# Fitting an antibody to an acidic, partly oily surface

How does an antibody grip a surface where oily side chains lie right beside carboxylates? It has to cover the first without stranding the second away from water. Our target, a helix-turn-helix domain-containing protein from Gammaproteobacteria, poses this problem with helices bearing phenylalanine and methionine, flanked by acidic loops.

Here is the target: MTESNLFELVQLIKSAAGDPSAMTDAIWEAGYRQPERTAEEAAQITIDTFLCCNSFDMPTEFWPRNYDSVLQNELMKAVGGEDGELLGADLKTIASNVINAGFSKEATNG

And here is the starting antibody Fv: VH: EVQLVESGGGLVQPGGSLRLSCAASGFFSDNLLIHWVRQAPGKGLEWVASIYPDNGATYYADSVKGRFTISADTSKNTAYLQMNSLRAEDTAVYYCARSYVFFSYRGFFDYWGQGTLVTVSS VL: DIQMTQSPSSLSASVGDRVTITCRASQSIKNYLAWYQQKPGKAPKLLIYSASKLYSGVPSRFSGSRSGTDFTLTISSLQPEDFATYYCQQSGYGSSPITTFGQGTKVEIK

In silico complex, binder last:
């Protein structure tokens, strides 16, 4: 992981006051994304997301309605942990987990 | 940091009305529920009502259904509990709390306010 | 309606004791069970979520377990700051956030 990505993520997370949804929004708005998926991989992660929603008995109105929402759910898992184990964790630990989940900013062709 | 602050408690006669507020210093994000939980003096915790601010869905305990109304104003990050037809047994400290709705970390209350006292007596 | 039956209603213990508190749900709630600690004049504090997951910042002497519809909070070695009232909560199983608390267990110094 790069020091600049870690530092920026810590600052974005700090501004969100411990709210995983606000952390997700801040990181997403800052342009952090996972590597582009093939169509098959995108279909698979969408299926896995809905299987997860079903296994936790989530009301269907809370299920993702588009692919960007599926990807933002992946970011929210990275921020809060798959079982919520990062809720209340220190900011560097959360930021490291986001990087380890593959979220980064794209470099330009420059 | 996330803070929830209740206000609007006080002394009221039976049959009266009172409006409680719960102001959040953080955000009403899309995946949060706001709850009211009360505790009568010397008694346990009793869930009262919940709202999902994103779509306005509301839920009530049977003991308050028809008398209490929960609402939210997302532009002010504030939830409200309108309490009508108050009874002596509604005397309690009223807490607001929040929970997440997604994944395995839904339904538990990770942040609570300090509580506001409602006393219903003649 | 889901009933949560918590026992005992009170107990006396000494510092260093192992303390066990039990909740029984009237029907299956999977692992949607939380435990809270409350001290006089204060709001409850979350200890355990998803039946067995330790909330961040909570000492490791606290643990939770599930066997069917029976849930247990254990304090492995009671400390002076652990004298408080403990509540279980069924945390919104199914399609709604309807939730119920157990009656509470007061842990007192012997």
């Amino acid at each position: 992981m790069t020091e600049s990505n870690l530092f920026e993520l810590v600052q974005l997370i700090k501004s969100a006051a411990g709210d995983p949804s606000a952390m997700t929004d801040a990181i997403w708005e800052a342009g952090y994304r996972q590597p582009e998926r093939t169509a098959e991989e995108a279909a698979q992660i969408t299926i896995d997301t809905f299987l997860c929603c079903n296994s936790f008995d989530m009301p269907t109105e809370f299920w993702p309605r588009n692919y960007d929402s599926v990807l933002q759910n992946e970011l929210m898992k990275a921020v809060g942990g798959e079982d919520g184990e990062l809720l209340g964790a220190d900011l560097k630990t959360i930021a490291s987990n986001v990087i380890n989940a593959g979220f980064s900013k794209e470099a330009t062709n420059g | 940091e996330v803070q929830l602050v209740e206000s609007g408690g006080g002394l009221v006669q039976p049959g009266g009305s009172l409006r409680l507020s719960c102001a959040a210093s953080g955000f009403f994000s899309d995946n949060l529920l706001i709850h009211w939980v009360r505790q009568a003096p010397g008694k346990g915790l009793e869930w009262v009502a919940s709202i999902y601010p994103d779509n306005g869905a509301t839920y009530y305990a049977d003991s308050v259904k028809g008398r209490f109304t929960i609402s939210a104003d997302t532009s002010k990050n504030t939830a409200y509990l309108q309490m009508n037809s108050l009874r002596a047994e509604d005397t309690a400290v009223y807490y607001c709390a929040r929970s997440y709705v997604f994944f395995s970390y839904r339904g538990f209350f990770d942040y609570w306010g300090q509580g506001t006292l409602v006393t219903v007596s003649s | 309606d889901i009933q949560m039956t918590q026992s005992p209603s009170s107990l006396s213990a000494s510092v260093g004791d192992r303390v066990t508190i039990t909740c029984r749900a009237s029907q299956s709630i999977k692992n949607y069970l939380a435990w809270y600690q409350q001290k006089p004049g204060k709001a409850p504090k979350l200890l355990i979520y998803s039946a067995s997951k330790l909330y961040s910042g909570v000492p490791s002497r606290f643990s939770g377990s599930r066997s069917g519809t029976d849930f247990t909070l254990t304090i492995s070695s009671l400390q002076p700051e652990d004298f408080a009232t403990y509540y279980c909560q069924q945390s919104g199983y199914g399609s709604s956030p309807i939730t119920t608390f157990g009656q509470g267990t007061k842990v007192e110094i012997k």

Numbering runs sequentially along each chain, not by an antibody convention. Every structure and binding effect here is computed, not measured. We compare each variant with the parent, meaning the best design so far.

## 1. Heavy-chain Ser104Asp; light-chain Ser95Asp and Ile98Lys

We begin in CDR-H3, where Ser104 touches target Phe56 and hydrogen-bonds to Asp83 and the Glu82 backbone. In CDR-L3, Ser95 grazes target Pro59, and Ile98 has no lasting contact.

These swaps are predicted to impair binding, and the complex cannot be placed reliably. A carboxylate beside target Glu82 and Asp83 may be repelled, though any of the swaps could be responsible.

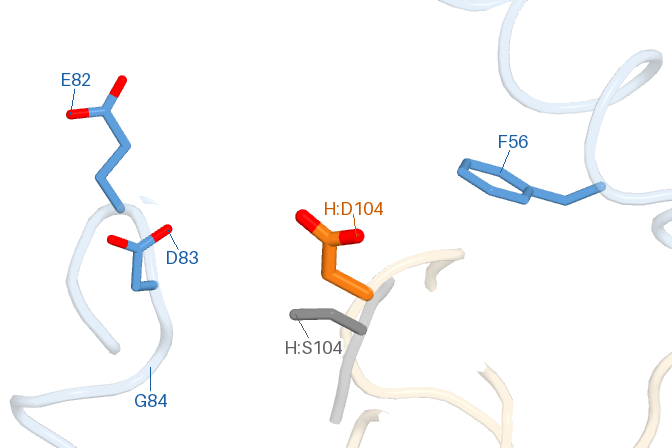
Heavy-chain Ser104Asp near target Phe56, Glu82 and Asp83, with the old side chain gray, the new orange and target residues blue. In every panel, a dashed line is a polar contact in that particular model; the description keeps to bonds found in a majority of the models.

## 2. Light-chain Tyr32Arg

Tyr32, in CDR-L1, rests against target Phe56 and hydrogen-bonds to its backbone.

Predicted binding is reduced, with no dependable pose. Although target Asp57 is nearby, a flexible positive side chain apparently cannot replace the ring and its hydroxyl.

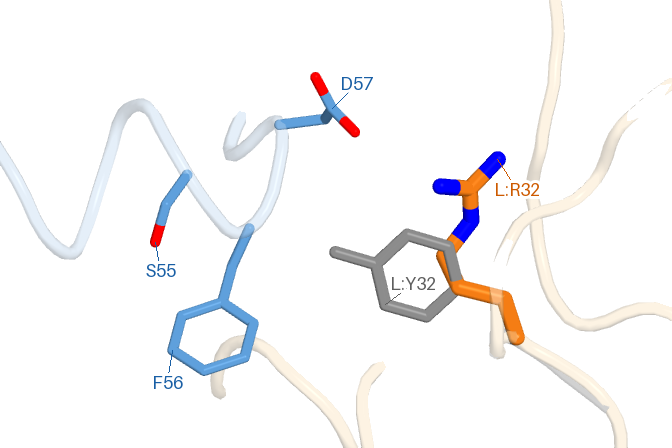
Light-chain Tyr32Arg, laid onto the parent's pose, with target Ser55, Phe56 and Asp57.

## 3. Heavy-chain Tyr100Arg, Phe103Pro and Arg106Tyr

All three sit in CDR-H3. Tyr100 covers target Pro20 and Leu87, Phe103 meets Cys52 and Lys77, and Arg106 hydrogen-bonds to the backbone of Phe56 and Asp57.

This variant is predicted to bind worse, and its position is uncertain. Losing the original rings and the arginine while constraining the loop with proline plausibly disturbs the center of the interface.

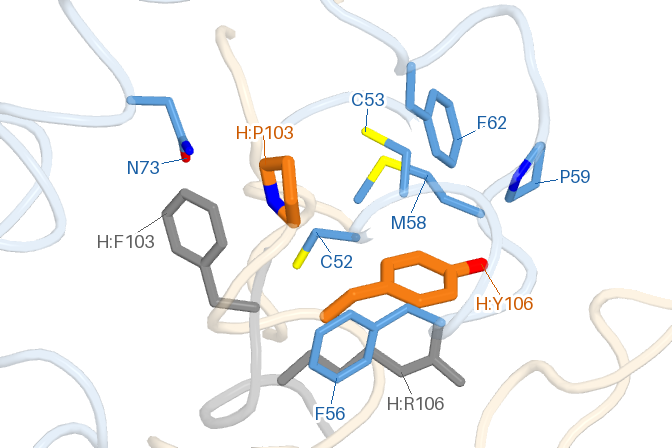
Heavy-chain Phe103Pro and Arg106Tyr with target Cys52, Phe56, Met58 and Phe62.

## 4. Heavy-chain Tyr52Arg and Arg98Met; light-chain Ser95Lys

Tyr52 in CDR-H2 leans on target Phe62, Arg98 in CDR-H3 forms a salt bridge with Asp19, and Ser95 skims Pro59.

The combination is expected to hurt, and no trustworthy pose emerges. Methionine cannot keep the salt bridge, and the new positive charges replace residues facing nonpolar surface. Either could matter.

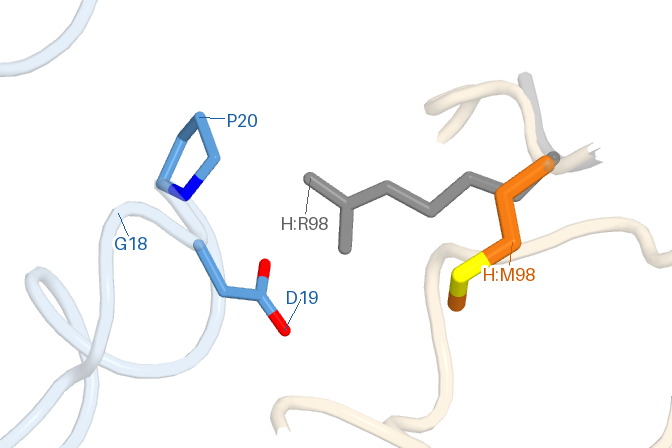
Heavy-chain Arg98Met, laid onto the parent's pose, with target Gly18, Asp19 and Pro20.

## 5. Heavy-chain Tyr105Trp

Tyr105, in CDR-H3, lies along target Asp83, Gly84 and Leu87.

Predicted binding is improved, and this becomes the parent. Tryptophan keeps those neighbors, reaches target Pro20, Met76 and Gly80, and hydrogen-bonds to the Gly81 backbone, although light-chain Tyr49 loses some packing. Glycines leave the backbone exposed, so a broad, flat indole probably fits here better than a single ring.

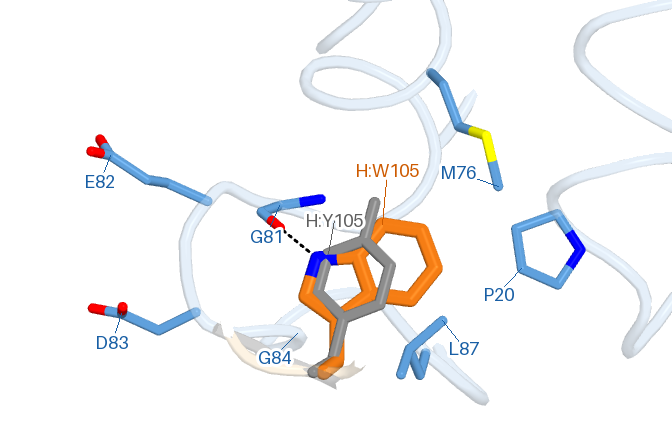
Heavy-chain Tyr105Trp with target Pro20, Met76, Gly81, Gly84 and Leu87.

## 6. Heavy-chain Tyr100Glu and Phe103Asn

In this parent, Tyr100 touches target Pro20, and Phe103 lies against Asn73, Met76 and Lys77.

The pair is predicted to be harmful, leaving the pose unresolved. Both swaps trade aromatic surface for polar groups, and the glutamate may also sit uncomfortably near target Asp19.

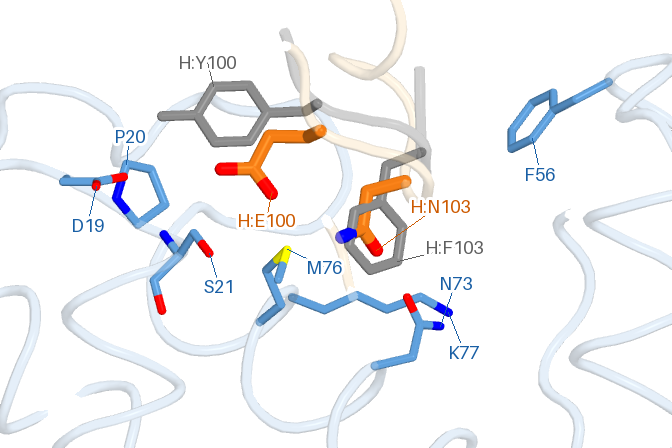
Heavy-chain Phe103Asn and Tyr100Glu with target Asp19, Pro20, Asn73, Met76 and Lys77.

## 7. Heavy-chain Ser104Ala and Tyr111His

Ser104 still touches target Phe56 and hydrogen-bonds to Glu82 and Asp83. Tyr111, at the end of CDR-H3, only brushes Gly18.

Together they are expected to help, and we carry both forward. Alanine keeps the Phe56 contact without the hydrogen bonds, while histidine remains peripheral. Heavy-chain Val101 now reaches target Pro59, and Arg106 bonds to the Asp57 backbone. The serine hydroxyl seems dispensable, but we cannot credit either swap alone.

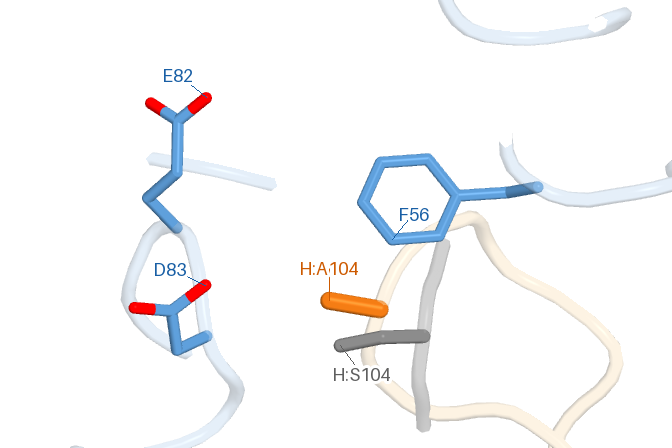
Heavy-chain Ser104Ala with target Phe56, Glu82 and Asp83.

## 8. Heavy-chain Phe103Met; light-chain Lys53Tyr

Phe103 now nestles among target Cys52, Cys53, Phe56, Met58, Asn73 and Lys77. Lys53, in CDR-L2, makes a salt bridge with Asp83.

This variant is predicted to bind much worse. Methionine retains only target Cys52 and Phe56, and tyrosine touches Asp83 and Glu85 without pairing charges. A less filled pocket and a lost salt bridge may both contribute.

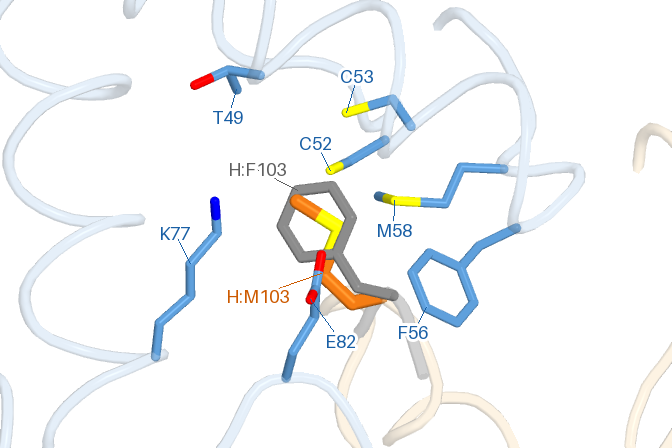
Heavy-chain Phe103Met with target Cys52, Cys53, Phe56, Met58 and Lys77.

## 9. Heavy-chain Asp110Glu

Asp110, near the base of CDR-H3, has no persistent contact with the target.

The swap is predicted to impair binding. Glutamate makes no lasting contact either, while contacts elsewhere rearrange, including losses at target Gly18 and Pro59. The longer side chain might disturb the loop's support, but the contacts offer no clear explanation.

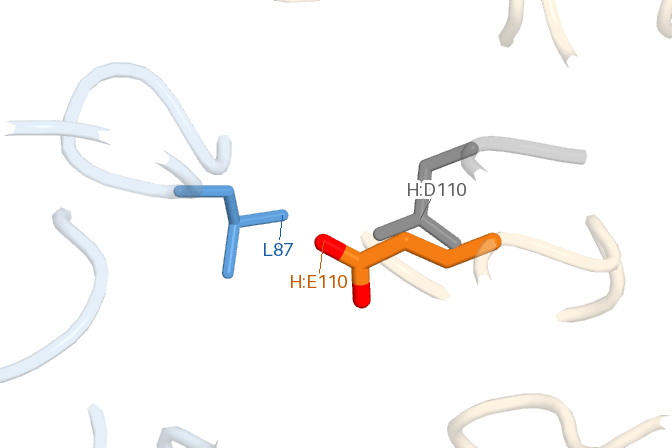
Heavy-chain Asp110Glu with target Leu87.

## 10. Heavy-chain Trp105Tyr

Trp105 spans target Pro20, Met76, Gly80, Gly84 and Leu87 and bonds to the Gly81 backbone.

With tyrosine restored, predicted binding is sharply reduced. The smaller ring hydrogen-bonds to the backbone of target Gly80 and Gly81 but no longer covers Pro20 or Leu87. We have now seen this swap in both directions, and both suggest that the indole's breadth matters.

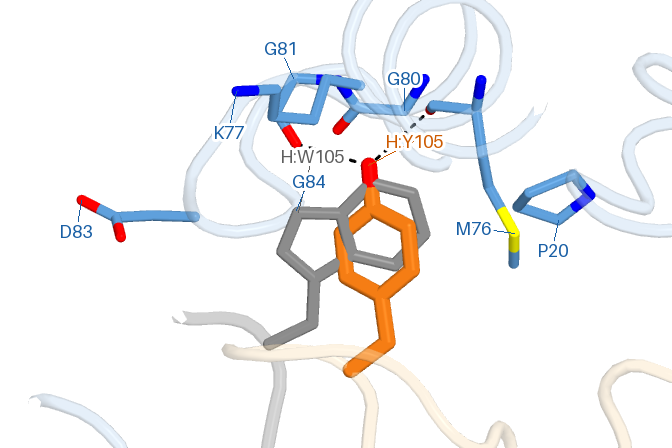
Heavy-chain Trp105Tyr with target Pro20, Met76, Gly80, Gly81 and Gly84.

## 11. Heavy-chain Leu32Tyr, Ala104Gly and Asp110Glu

Leu32 in CDR-H1 and Asp110 have no regular target partners, while Ala104 touches Phe56.

The set is expected to hurt. The pose shifts, with Tyr32 hydrogen-bonding to target Ser21 and Asp25, Glu110 to Ser21, and Gly104 to the Glu82 backbone. Contacts at target Ala17 and Gly18 are lost. Glu110 is a suspect, since it was unfavorable alone.

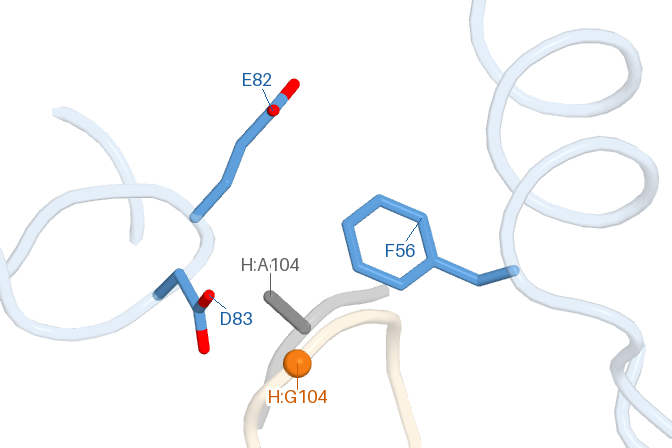
Heavy-chain Ala104Gly, with the parent laid onto the new pose, beside target Phe56, Glu82 and Asp83.

## 12. Heavy-chain Ala104Gly; light-chain Gly92Tyr and Tyr93Phe

Ala104 touches target Phe56, while neither Gly92 nor Tyr93 in CDR-L3 engages the target consistently.

This combination is predicted to bind better and becomes the parent. Gly104 makes a backbone hydrogen bond with target Glu82, Tyr92 lies against Asp57, and Phe93 covers Pro59 and Phe62. Heavy-chain Asn55 and Tyr59 bond to target Glu61, while contacts at Ala17 and Gly18 go.

The light-chain rings plausibly extend the buried surface. Gly104 made the same bond in the previous variant, so that bond alone does not guarantee a gain.

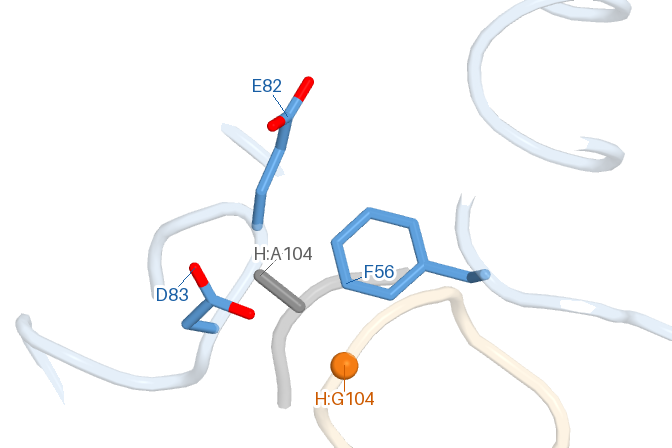
Heavy-chain Ala104Gly with target Phe56, Glu82 and Asp83.

## 13. Heavy-chain Leu32Tyr and Asp54Gly; light-chain Pro97Leu

Leu32 just reaches target Ser21. Asp54 in CDR-H2 and Pro97 in CDR-L3 have no stable target contacts.

These swaps are predicted to be very harmful. Yet Tyr32 hydrogen-bonds to target Ser21, and Leu97 meets Pro59, Glu61 and Phe62, while Gly54 stays out of contact. The added contacts do not explain the loss. Removing a proline and adding a glycine may loosen the loops.

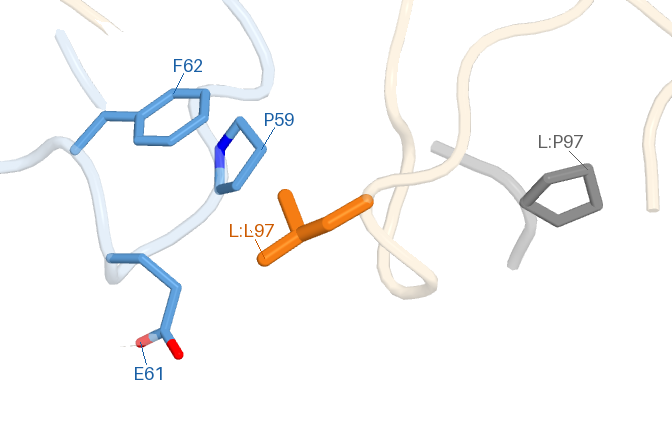
Light-chain Pro97Leu, with the parent laid onto the new pose, beside target Pro59, Glu61 and Phe62.

## 14. Heavy-chain Asn31Val; light-chain Tyr32Phe and Pro97Leu

Asn31 in CDR-H1 touches target Met76, Tyr32 hydrogen-bonds to the Phe56 backbone, and Pro97 has no fixed partner.

Predicted binding is reduced. Valine keeps target Met76, but Phe32 only grazes Phe56, and Leu97 only grazes Glu61 and Phe62. The missing tyrosine hydroxyl is one likely cost, and the missing proline may be another.

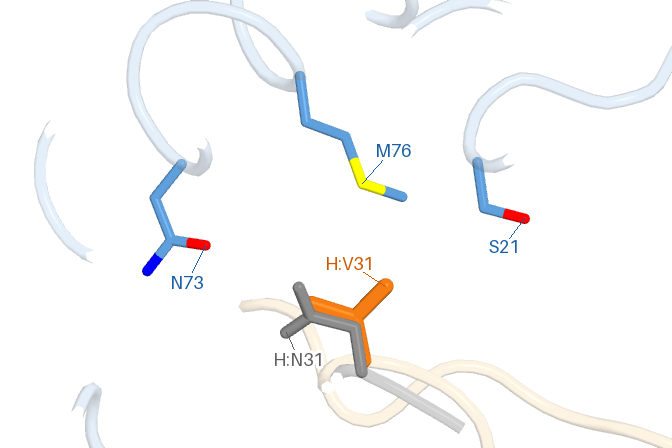
Heavy-chain Asn31Val with target Ser21, Asn73 and Met76.

## 15. Heavy-chain Phe28Met; light-chain Tyr32Gly and Tyr92Phe

Phe28 in CDR-H1 brushes target Asp25, Tyr32 bonds to the Phe56 backbone, and Tyr92 rests on Asp57.

This set is expected to hurt substantially. Met28 and Gly32 make no lasting contact, and Phe92 scarcely reaches target Asp57. Every replacement of light-chain Tyr32 so far has come with a predicted loss, suggesting that its hydroxyl is well placed, though only arginine was tested alone.

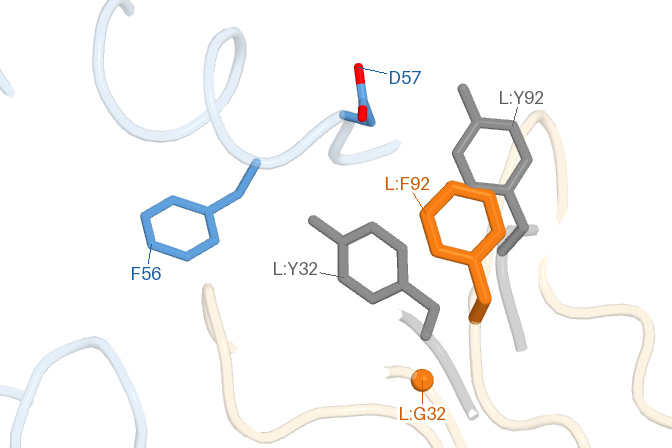
Light-chain Tyr92Phe and Tyr32Gly with target Phe56 and Asp57.

## 16. Heavy-chain Phe103Ile

Phe103 occupies the pocket lined by target Cys52, Cys53, Phe56 and Met58.

Isoleucine is predicted to bind worse. It touches the same residues, but heavy-chain Gly104 and light-chain Lys53 lose their bonds to the backbone of target Glu82 and Asp83, respectively. Being hydrophobic seems insufficient here: a flat ring may both fit better and position the neighboring backbone.

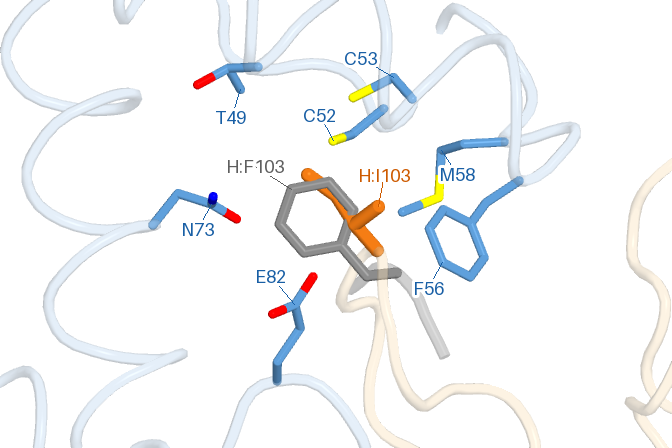
Heavy-chain Phe103Ile with target Cys52, Cys53, Phe56, Met58 and Glu82.

## 17. Heavy-chain Arg98Asn; light-chain Tyr92Arg and Phe93Gly

Arg98 pairs with target Asp19, Tyr92 lies against Asp57, and Phe93 covers Pro59 and Phe62.

These swaps are predicted to impair binding severely, and the complex has no reliable arrangement. The variant probably suffers from giving up a salt bridge and the CDR-L3 rings at once, but we cannot apportion the loss.

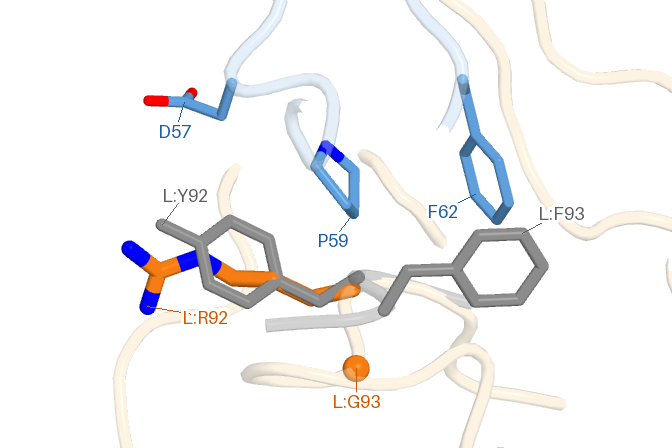
Light-chain Tyr92Arg and Phe93Gly, laid onto the parent's pose, with target Asp57, Pro59 and Phe62.

## What this target wants

The best design is variant 12: VH: EVQLVESGGGLVQPGGSLRLSCAASGFFSDNLLIHWVRQAPGKGLEWVASIYPDNGATYYADSVKGRFTISADTSKNTAYLQMNSLRAEDTAVYYCARSYVFFGWRGFFDHWGQGTLVTVSS VL: DIQMTQSPSSLSASVGDRVTITCRASQSIKNYLAWYQQKPGKAPKLLIYSASKLYSGVPSRFSGSRSGTDFTLTISSLQPEDFATYYCQQSYFGSSPITTFGQGTKVEIK

It differs from the start by heavy-chain Ser104Gly, Tyr105Trp and Tyr111His and light-chain Gly92Tyr and Tyr93Phe. It is predicted to bind far better, with moderate confidence in the interface.

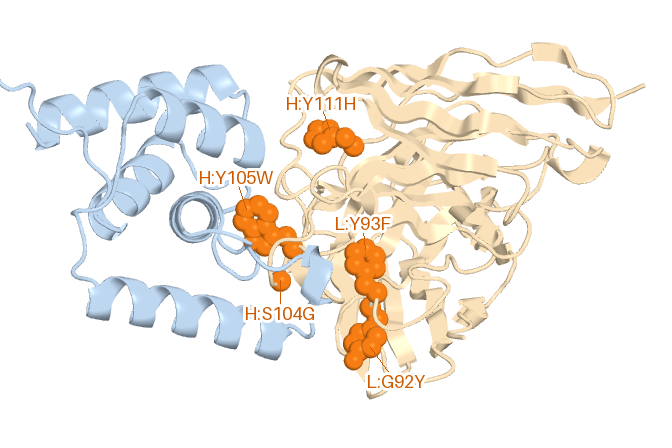
The whole final complex, with the target pale blue, the binder pale orange and side chains that differ from the start as orange spheres.

The predictions favor an aromatic center. Single swaps support tryptophan at heavy-chain 105, between target Pro20, Met76 and the glycine-rich loop, and phenylalanine at heavy-chain 103, against target Cys52, Cys53, Phe56 and Met58. They also support light-chain Tyr32 at the target's Phe56 backbone.

Evidence from combined swaps is less direct. It favors alanine or glycine at heavy-chain 104, tyrosine at heavy-chain 100, and rings at light-chain 92 and 93 over target Asp57, Pro59 and Phe62. It also favors keeping the charge pairs: heavy-chain Arg98 with target Asp19, and light-chain Lys53 with target Asp83.

The predictions argue against shrinking the central rings or replacing them with charges, and tentatively against placing acids near the target's own. They also counsel leaving heavy-chain Asp110 and perhaps light-chain Pro97 alone, since a residue with no steady target contact may still shape the loop that binds.